A phenylalanine, the only aromatic residue of its binding site, sits on a strand beside a helix in the target, a coil containing protein from an unclassified Caudoviricetes virus. The binder is a nanobody. All structures and outcomes here are computed, not measured, and real binding may differ.

Target: MEITTNYTKAQLKLLINNPVVAQVAQMILCKLVDEANKGSKKPCASFWRQGENWITEEKLMESLELLLNVELIDSFSAGTLTVIVNVNLGE

Starting nanobody: EVKLVESGGGLVQPGGSLRLSCAASGSVDEIRMSGWYRQTPGKQRDLVADIGRRGNTFYGDSVKGRFTISRDNTKNTVYLQMNSLKPEDTAVYYCYGIFKGGGWYWGQGTQVTVSS

In silico complex, binder last:
């Protein structure tokens, strides 16, 4: 089985040129790791819809859209209170 | 430019079914996400269901088990099968899409009315 270990050029360009987007990606990873460490079999990253202390709703949603476009995340589902971000680790 | 055209709304009795369609101009390979929100007058749009590029789905709690979202890549169309409809499902349903290149695109809205 081959495991992909590289960012695509598009993914890398996005993260290098957009520090806020890179911060969102890092936070998603931290949330997924935290959920996995708590024993979750299907970890996901959850954010408040209105934003967090470090990011506004507008910047969060823009960042998720950009991450979705370069396929660093598989989906996000924006409900009234929370946004749920999914990353398909099983390919 | 991407355009979303909704169809399938209407009047139905409680317990009935409707199937909404959302047809997009453009290639299906360019769809990142698509789905539906619904809105009643004076309230915020509520997420009903959406589907990601790899087929993963999400459902709002009030519709889980009754509604099914699906995608037909050959027709650039996303469907929402709505079963066991209730009066509280009455709303204007808006489809949305996020496509390669970015941006949210919205349909015009279709009225769904569930009434005795």
């Amino acid at each position: 089985m081959e495991i992909t270990t590289n960012y695509t050029k598009a993914q890398l360009k996005l993260l290098i040129n957009n520090p806020v987007v890179a911060q969102v990606a890092q936070m998603i990873l931290c949330k997924l790791v935290d959920e996995a460490n708590k024993g979750s079999k299907k970890p996901c990253a959850s954010f408040w819809r209105q934003g967090e202390n470090w990011i506004t709703e507008e910047k969060l949603m823009e960042s998720l859209e950009l991450l979705l476009n370069v396929e660093l995340i598989d989906s996000f589902s924006a409900g009234t209170l929370t946004v749920i971000v999914n990353v398909n680790l099983g390919e | 430019e991407v355009k979303l055209v909704e169809s399938g709304g209407g009047l139905v009795q409680p317990g009935g079914s409707l199937r909404l369609s959302c047809a997009a101009s453009g290639s299906v390979d360019e769809i990142r996400m698509s789905g539906w929100y619904r809105q009643t007058p004076g309230k915020q749009r509520d997420l009903v269901a959406d589907i990601g590029r790899r087929g993963n789905t999400f459902y709002g709690d009030s519709v889980k088990g009754r509604f099914t979202i699906s995608r037909d890549n050959t027709k650039n169309t996303v469907y929402l099968q709505m079963n066991s409809l209730k009066p509280e499902d009455t709303a204007v349903y808006y489809c949305y899409g996020i496509f390669k290149g970015g941006g949210w695109y919205w349909g015009q809205g279709t009225q769904v009315t569930v009434s005795s």

Numbering is sequential along each chain, not by an antibody scheme, and all mutations are in the binder. The target presents E65, L68 and N69 on the helix, E71 on a loop, and a strand from D74 to A78 that includes the phenylalanine, F76.

The first variant combines R to L at position 32 and M to Q at position 33, in CDR1, with W to K at position 104, in CDR3. As long as these are included, the binder is predicted to outbind the starting design. Position 32 gives up a salt bridge to target E71 but still packs on L68. Q33 trades methionine's packing on target L68 and F76 for a hydrogen bond to the F76 backbone, which may suit an exposed strand edge. K104 loses tryptophan's hold on target E65 and F76. No mutation can be credited alone, and all three enter the running best.

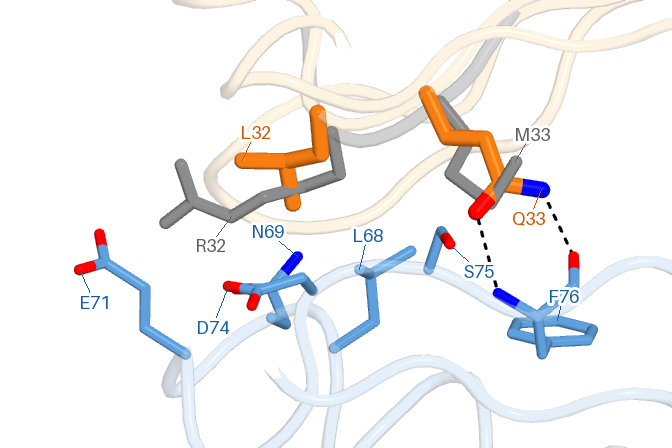
M to Q at 33 and R to L at 32 near target L68, N69, E71 and F76, with old side chains gray, new ones orange and the target blue. Here and below, any dashes link polar atoms that lie close in one sampled model; the discussion ignores those that don't recur across predictions.

Once D to S at position 50 (CDR2) and G to R at position 101 (CDR3) are adopted, predicted binding is far looser, with no reliable pose. D50 hydrogen bonds to target S77, which a shorter serine may not reach, while G101 meets N69 through its backbone.

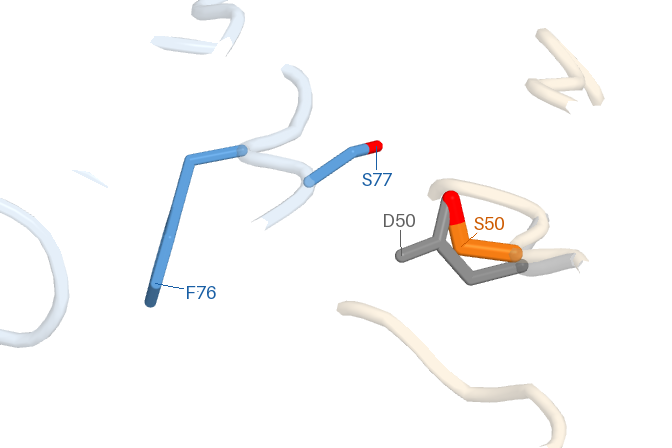
D to S at 50, overlaid on the earlier pose, near target F76 and S77.

With R to P at position 53, F to L at position 58 and G to K at position 101, the binder is expected to bind far less tightly and cannot be placed with confidence. In CDR2, proline cannot reproduce R53's salt bridge to target E71, and leucine offers less surface than F58 lays on S77 and I84.

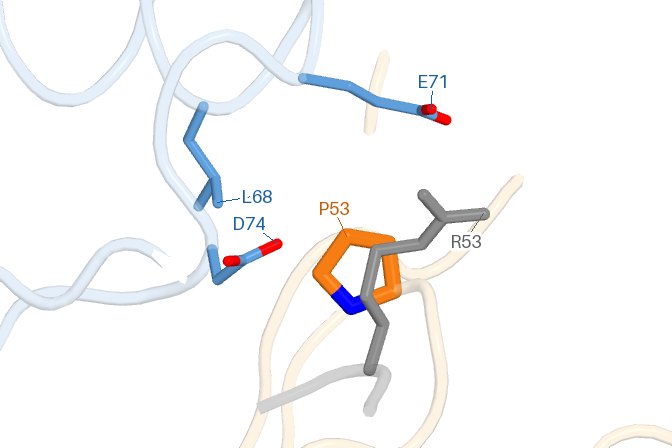
R to P at 53 near target L68, E71 and D74.

Carrying L to T at position 32, G to N at position 52 and K to R at position 100, the binder should fall far short of the running best, and its pose is uncertain. Threonine has less hydrocarbon for target L68, asparagine may crowd D74 and S75, and arginine alters the CDR3 side chain that engages N69 and E71.

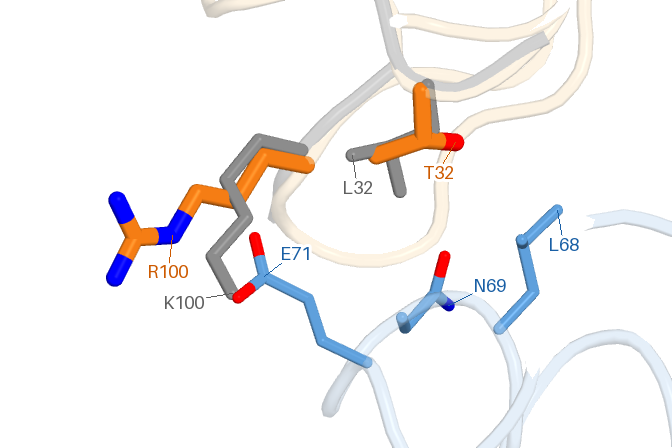
L to T at 32 and K to R at 100 near target L68, N69 and E71.

Once R to I at position 54, I to L at position 98 and K to F at position 104 are made, modelled binding weakens greatly and no dependable pose remains. This removes a salt bridge to target D74, reshapes the side chain resting on L68 and F76, and withdraws a positive charge near E65.

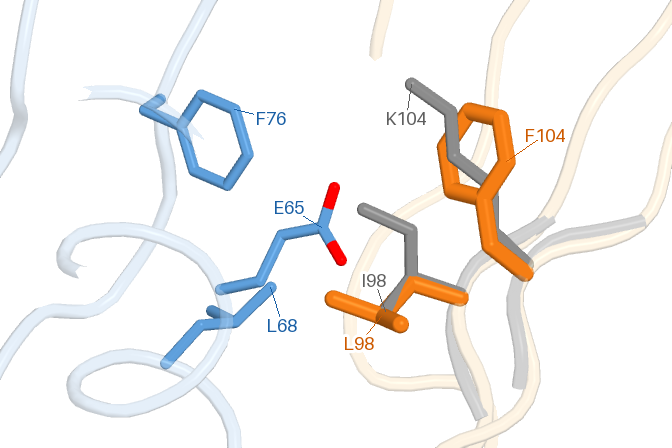
I to L at 98 and K to F at 104, overlaid on the earlier pose, near target E65, L68 and F76.

With L to I at position 32 and G to D at position 101, the binder is expected to bind less tightly. I32 keeps target L68 but loses N69, and the hydrogen bonds to N69 from binder positions 99 to 101 disappear. An aspartate may also be unwelcome near this acidic surface.

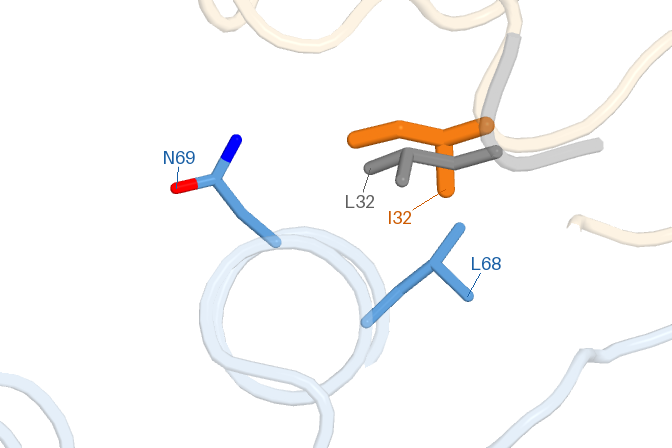
L to I at 32 near target L68 and N69.

With D to N at position 50, Y to W at position 96 and K to Q at position 100 included, the binder is predicted to lag far behind the running best, without a settled pose. The amides neutralize the partners of target S77 and E71, and tryptophan adds bulk where tyrosine only grazes F76.

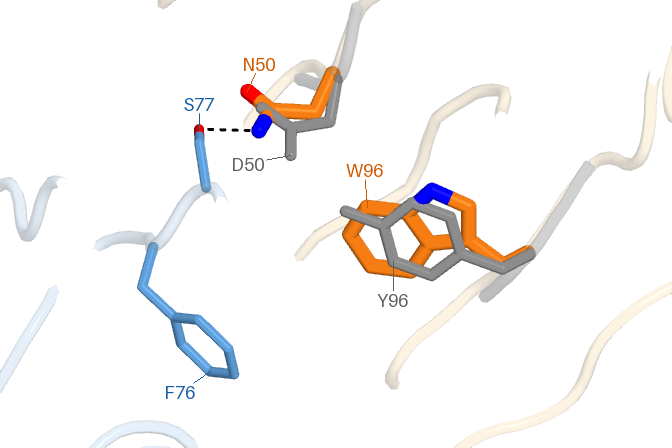
D to N at 50 and Y to W at 96 near target F76 and S77.

Once G to R at position 101 and K to R at position 104 are adopted, predicted binding is tighter. R104 forms a salt bridge with target E65, which lysine scarcely reaches, and this plausibly explains the gain. R101 makes no lasting contact, but its acceptance here casts suspicion on its earlier companion, S50. Both arginines are carried forward.

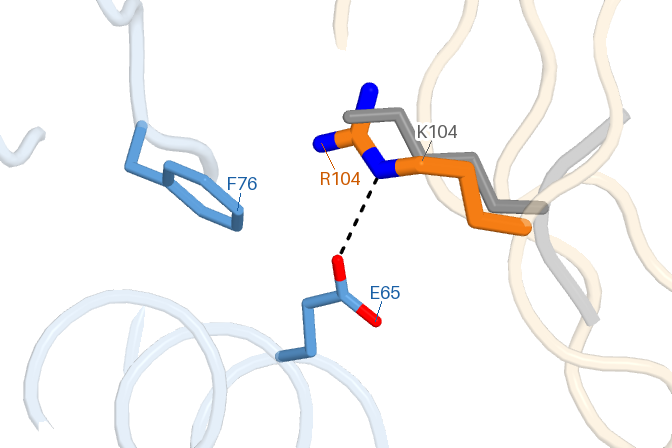
K to R at 104 near target E65 and F76.

With N to Q at position 56 (CDR2) and K to Y at position 100, the binder is expected to bind less tightly. Q56 exchanges a hydrogen bond to target S75 for one to the D74 backbone. Y100 merely packs on target N69, where K100 makes hydrogen bonds, perhaps the costlier trade.

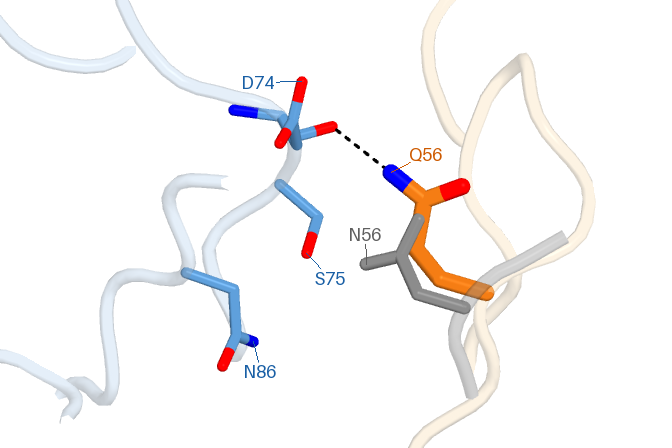
N to Q at 56 near target D74, S75 and N86.

As long as G to A at position 52 and R to G at position 54 are included, predicted binding tracks the running best closely. A52 gains packing on target S75, but binder N56 loses its hydrogen bond there. R54 only brushes the target in the current model, so its removal may cost little. Neither mutation is kept.

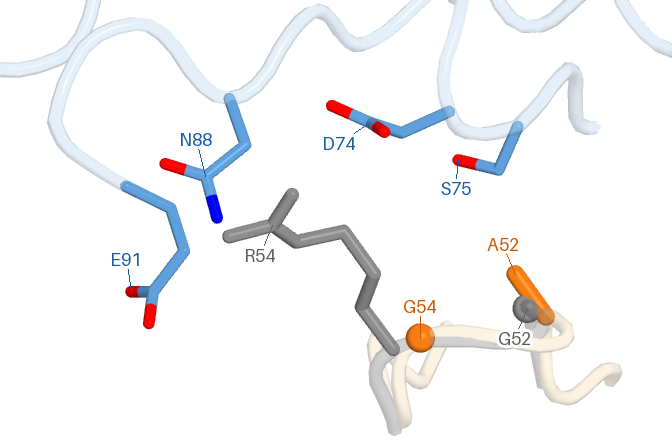
R to G at 54 and G to A at 52 near target D74, S75, N88 and E91.

Once L to E at position 32 and N to D at position 56 are introduced, modelled binding is far looser, with no trustworthy pose. The new carboxylates would lie near target E71 and D74, so repulsion is a reasonable inference.

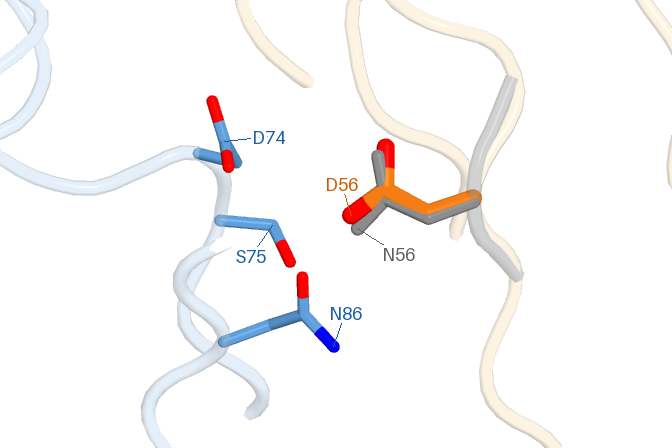
N to D at 56, overlaid on the earlier pose, near target D74, S75 and N86.

With L to Y at position 32 and, again, N to D at position 56, the binder is expected to bind far less tightly and has no clear placement. The shared aspartate is suspect, though tyrosine may also be too bulky beside target L68 and N69.

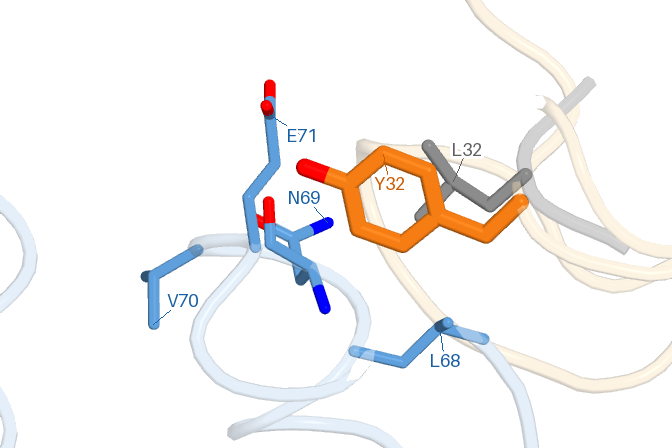
L to Y at 32, overlaid on the earlier pose, near target L68, N69 and E71.

Given D to S at position 29 (CDR1) and N to R at position 56, the binder is predicted to outbind the running best. R56 gives up the hydrogen bond to target S75 but forms a salt bridge with D74 and packs on N86. Position 29 has no steady contact before or after, although shedding an acid may help. Both mutations are retained.

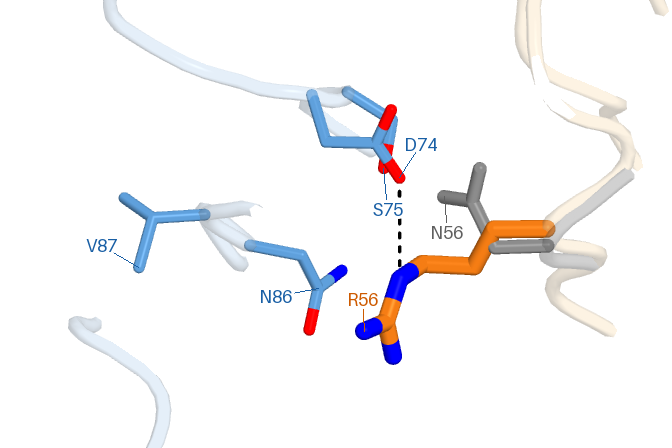
N to R at 56 near target D74, S75 and N86.

Once Q to Y at position 33 and R to K at position 54 are adopted, computed binding is far looser and the pose is unresolved. Tyrosine removes the amide that bonds to the target's F76 backbone. R54 now bridges target E71 and D74, a span lysine may not manage.

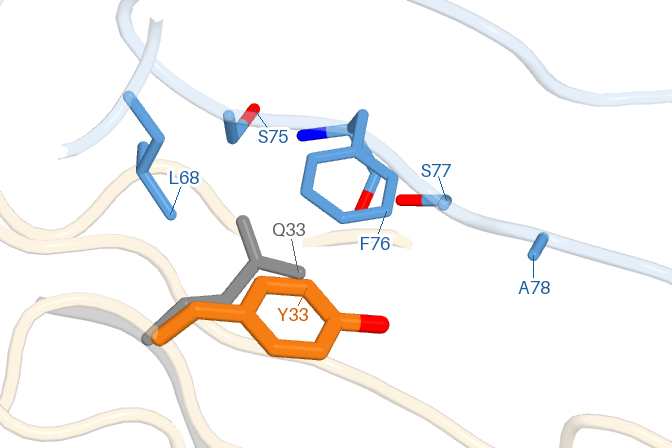
Q to Y at 33, overlaid on the earlier pose, near target L68, S75 and F76.

With F to L at position 58 and R to K at position 104, the binder is expected to bind far less tightly, again without a firm pose. The salt bridge to target E65 is at risk, but K104 served in earlier designs, so losing the ring against S77 may matter more.

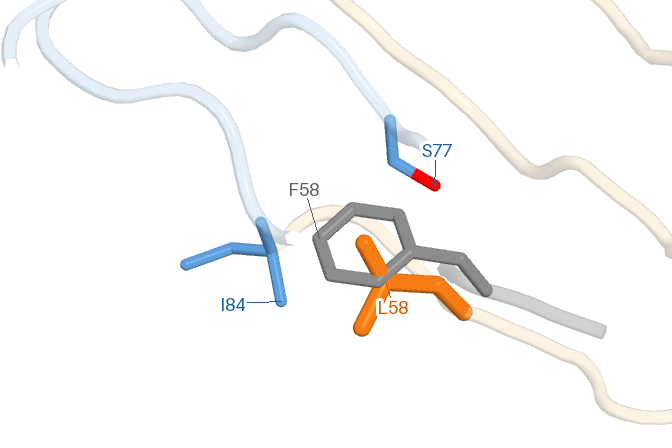
F to L at 58 near target S77 and I84.

With L to F at position 32 and D to S at position 50 included, the binder should underperform the running best by a wide margin, and no convincing pose emerges. Phenylalanine may crowd target L68 and N69, while serine again replaces the carboxylate that holds S77.

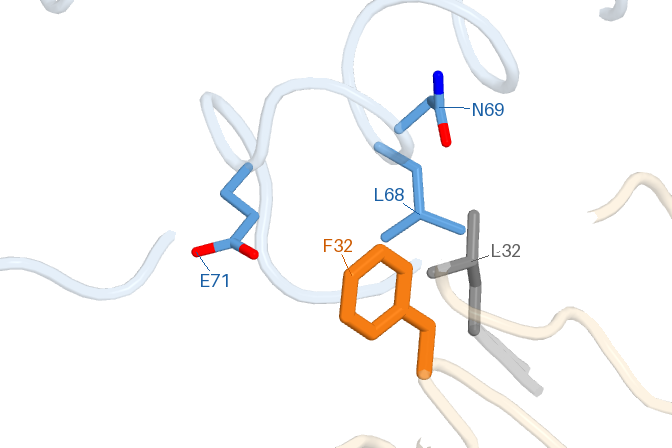
L to F at 32 near target L68, N69 and E71.

Once L to A at position 32 and R to Q at position 54 are made, predicted binding is far looser. A32 touches target L68 but no longer N69. Q54 hydrogen bonds to target N88 in place of salt bridges to E71 and D74. Binder R56 also loses D74, and K100 its hydrogen bonds to N69, suggesting that these contacts support one another.

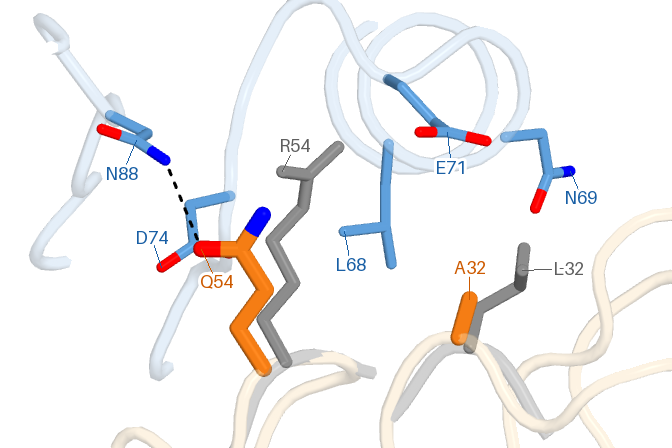
R to Q at 54 and L to A at 32 near target L68, N69, E71, D74 and N88.

With D to E at position 50 and R to T at position 53, the binder is expected to bind far less tightly, and its placement is doubtful. The longer glutamate may overshoot target S77, and threonine cannot form a salt bridge with E71.

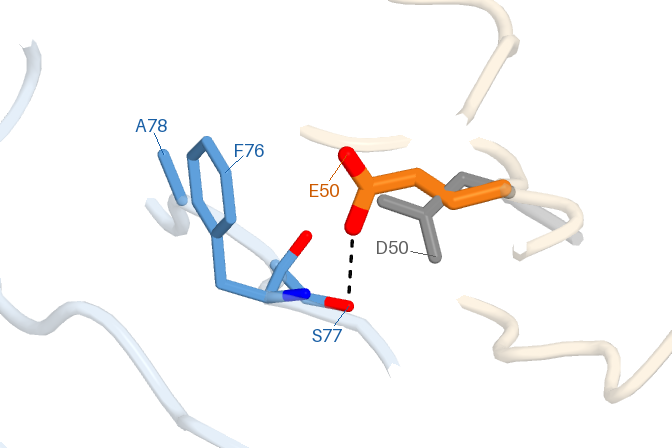
D to E at 50 near target F76, S77 and A78.

As long as L to S at position 32 and R to T at position 56 are included, the binder is predicted to underperform the running best. S32 hydrogen bonds to target N69, but binder K100 leaves N69 for E71. T56 still packs on target N86 yet forfeits the salt bridge to D74, a likely cost.

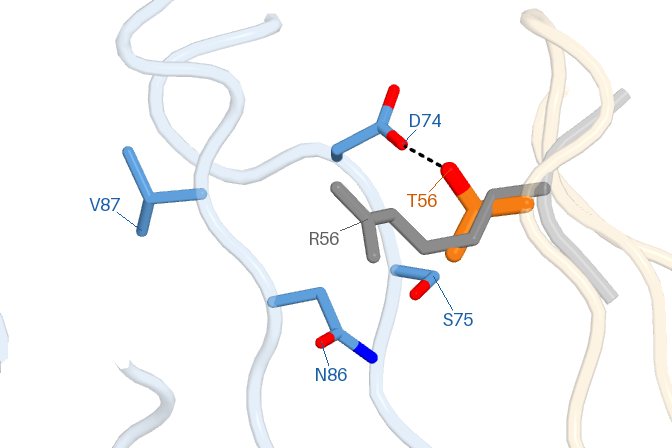
R to T at 56 near target D74, S75 and N86.

The best design overall therefore carries S29, L32, Q33, R56, R101 and R104. It is predicted to bind far better than the start, with moderate confidence in the interface.

Final nanobody: EVKLVESGGGLVQPGGSLRLSCAASGSVSEILQSGWYRQTPGKQRDLVADIGRRGRTFYGDSVKGRFTISRDNTKNTVYLQMNSLKPEDTAVYYCYGIFKRGGRYWGQGTQVTVSS

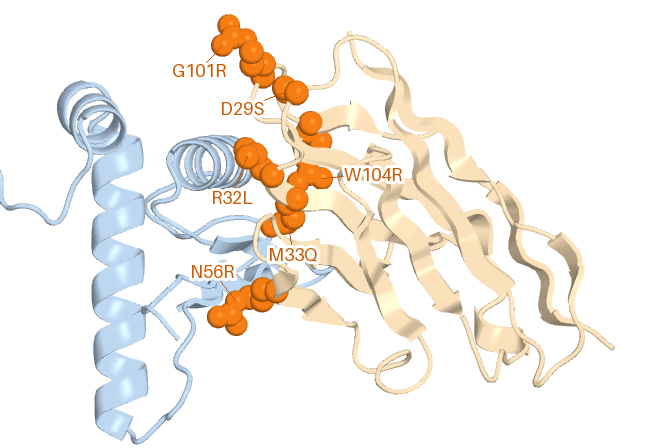
The final complex, with the target pale blue, the binder pale orange and side chains that differ from the start as orange spheres.

The predictions favor positive side chains facing the target's acids: binder R104 for E65, R53 for E71, R56 for D74, and R54 for E71 and D74, although R54 appears dispensable before R56 arrives. They favor medium-sized hydrophobic residues, binder L32 and I98, against target L68, with I98 also covering F76 and K100 hydrogen bonding to N69. Along the target's strand, they favor binder Q33 and framework Y37 for backbone hydrogen bonds, with D50, L47 and an aromatic F58 around S77.

They disfavor new acids at positions 32, 56 and 101, replacing D50, R53, F58 or K100, and exchanging L32 for smaller, beta-branched or aromatic residues. Because every variant combines mutations, each of these single-position preferences remains an inference.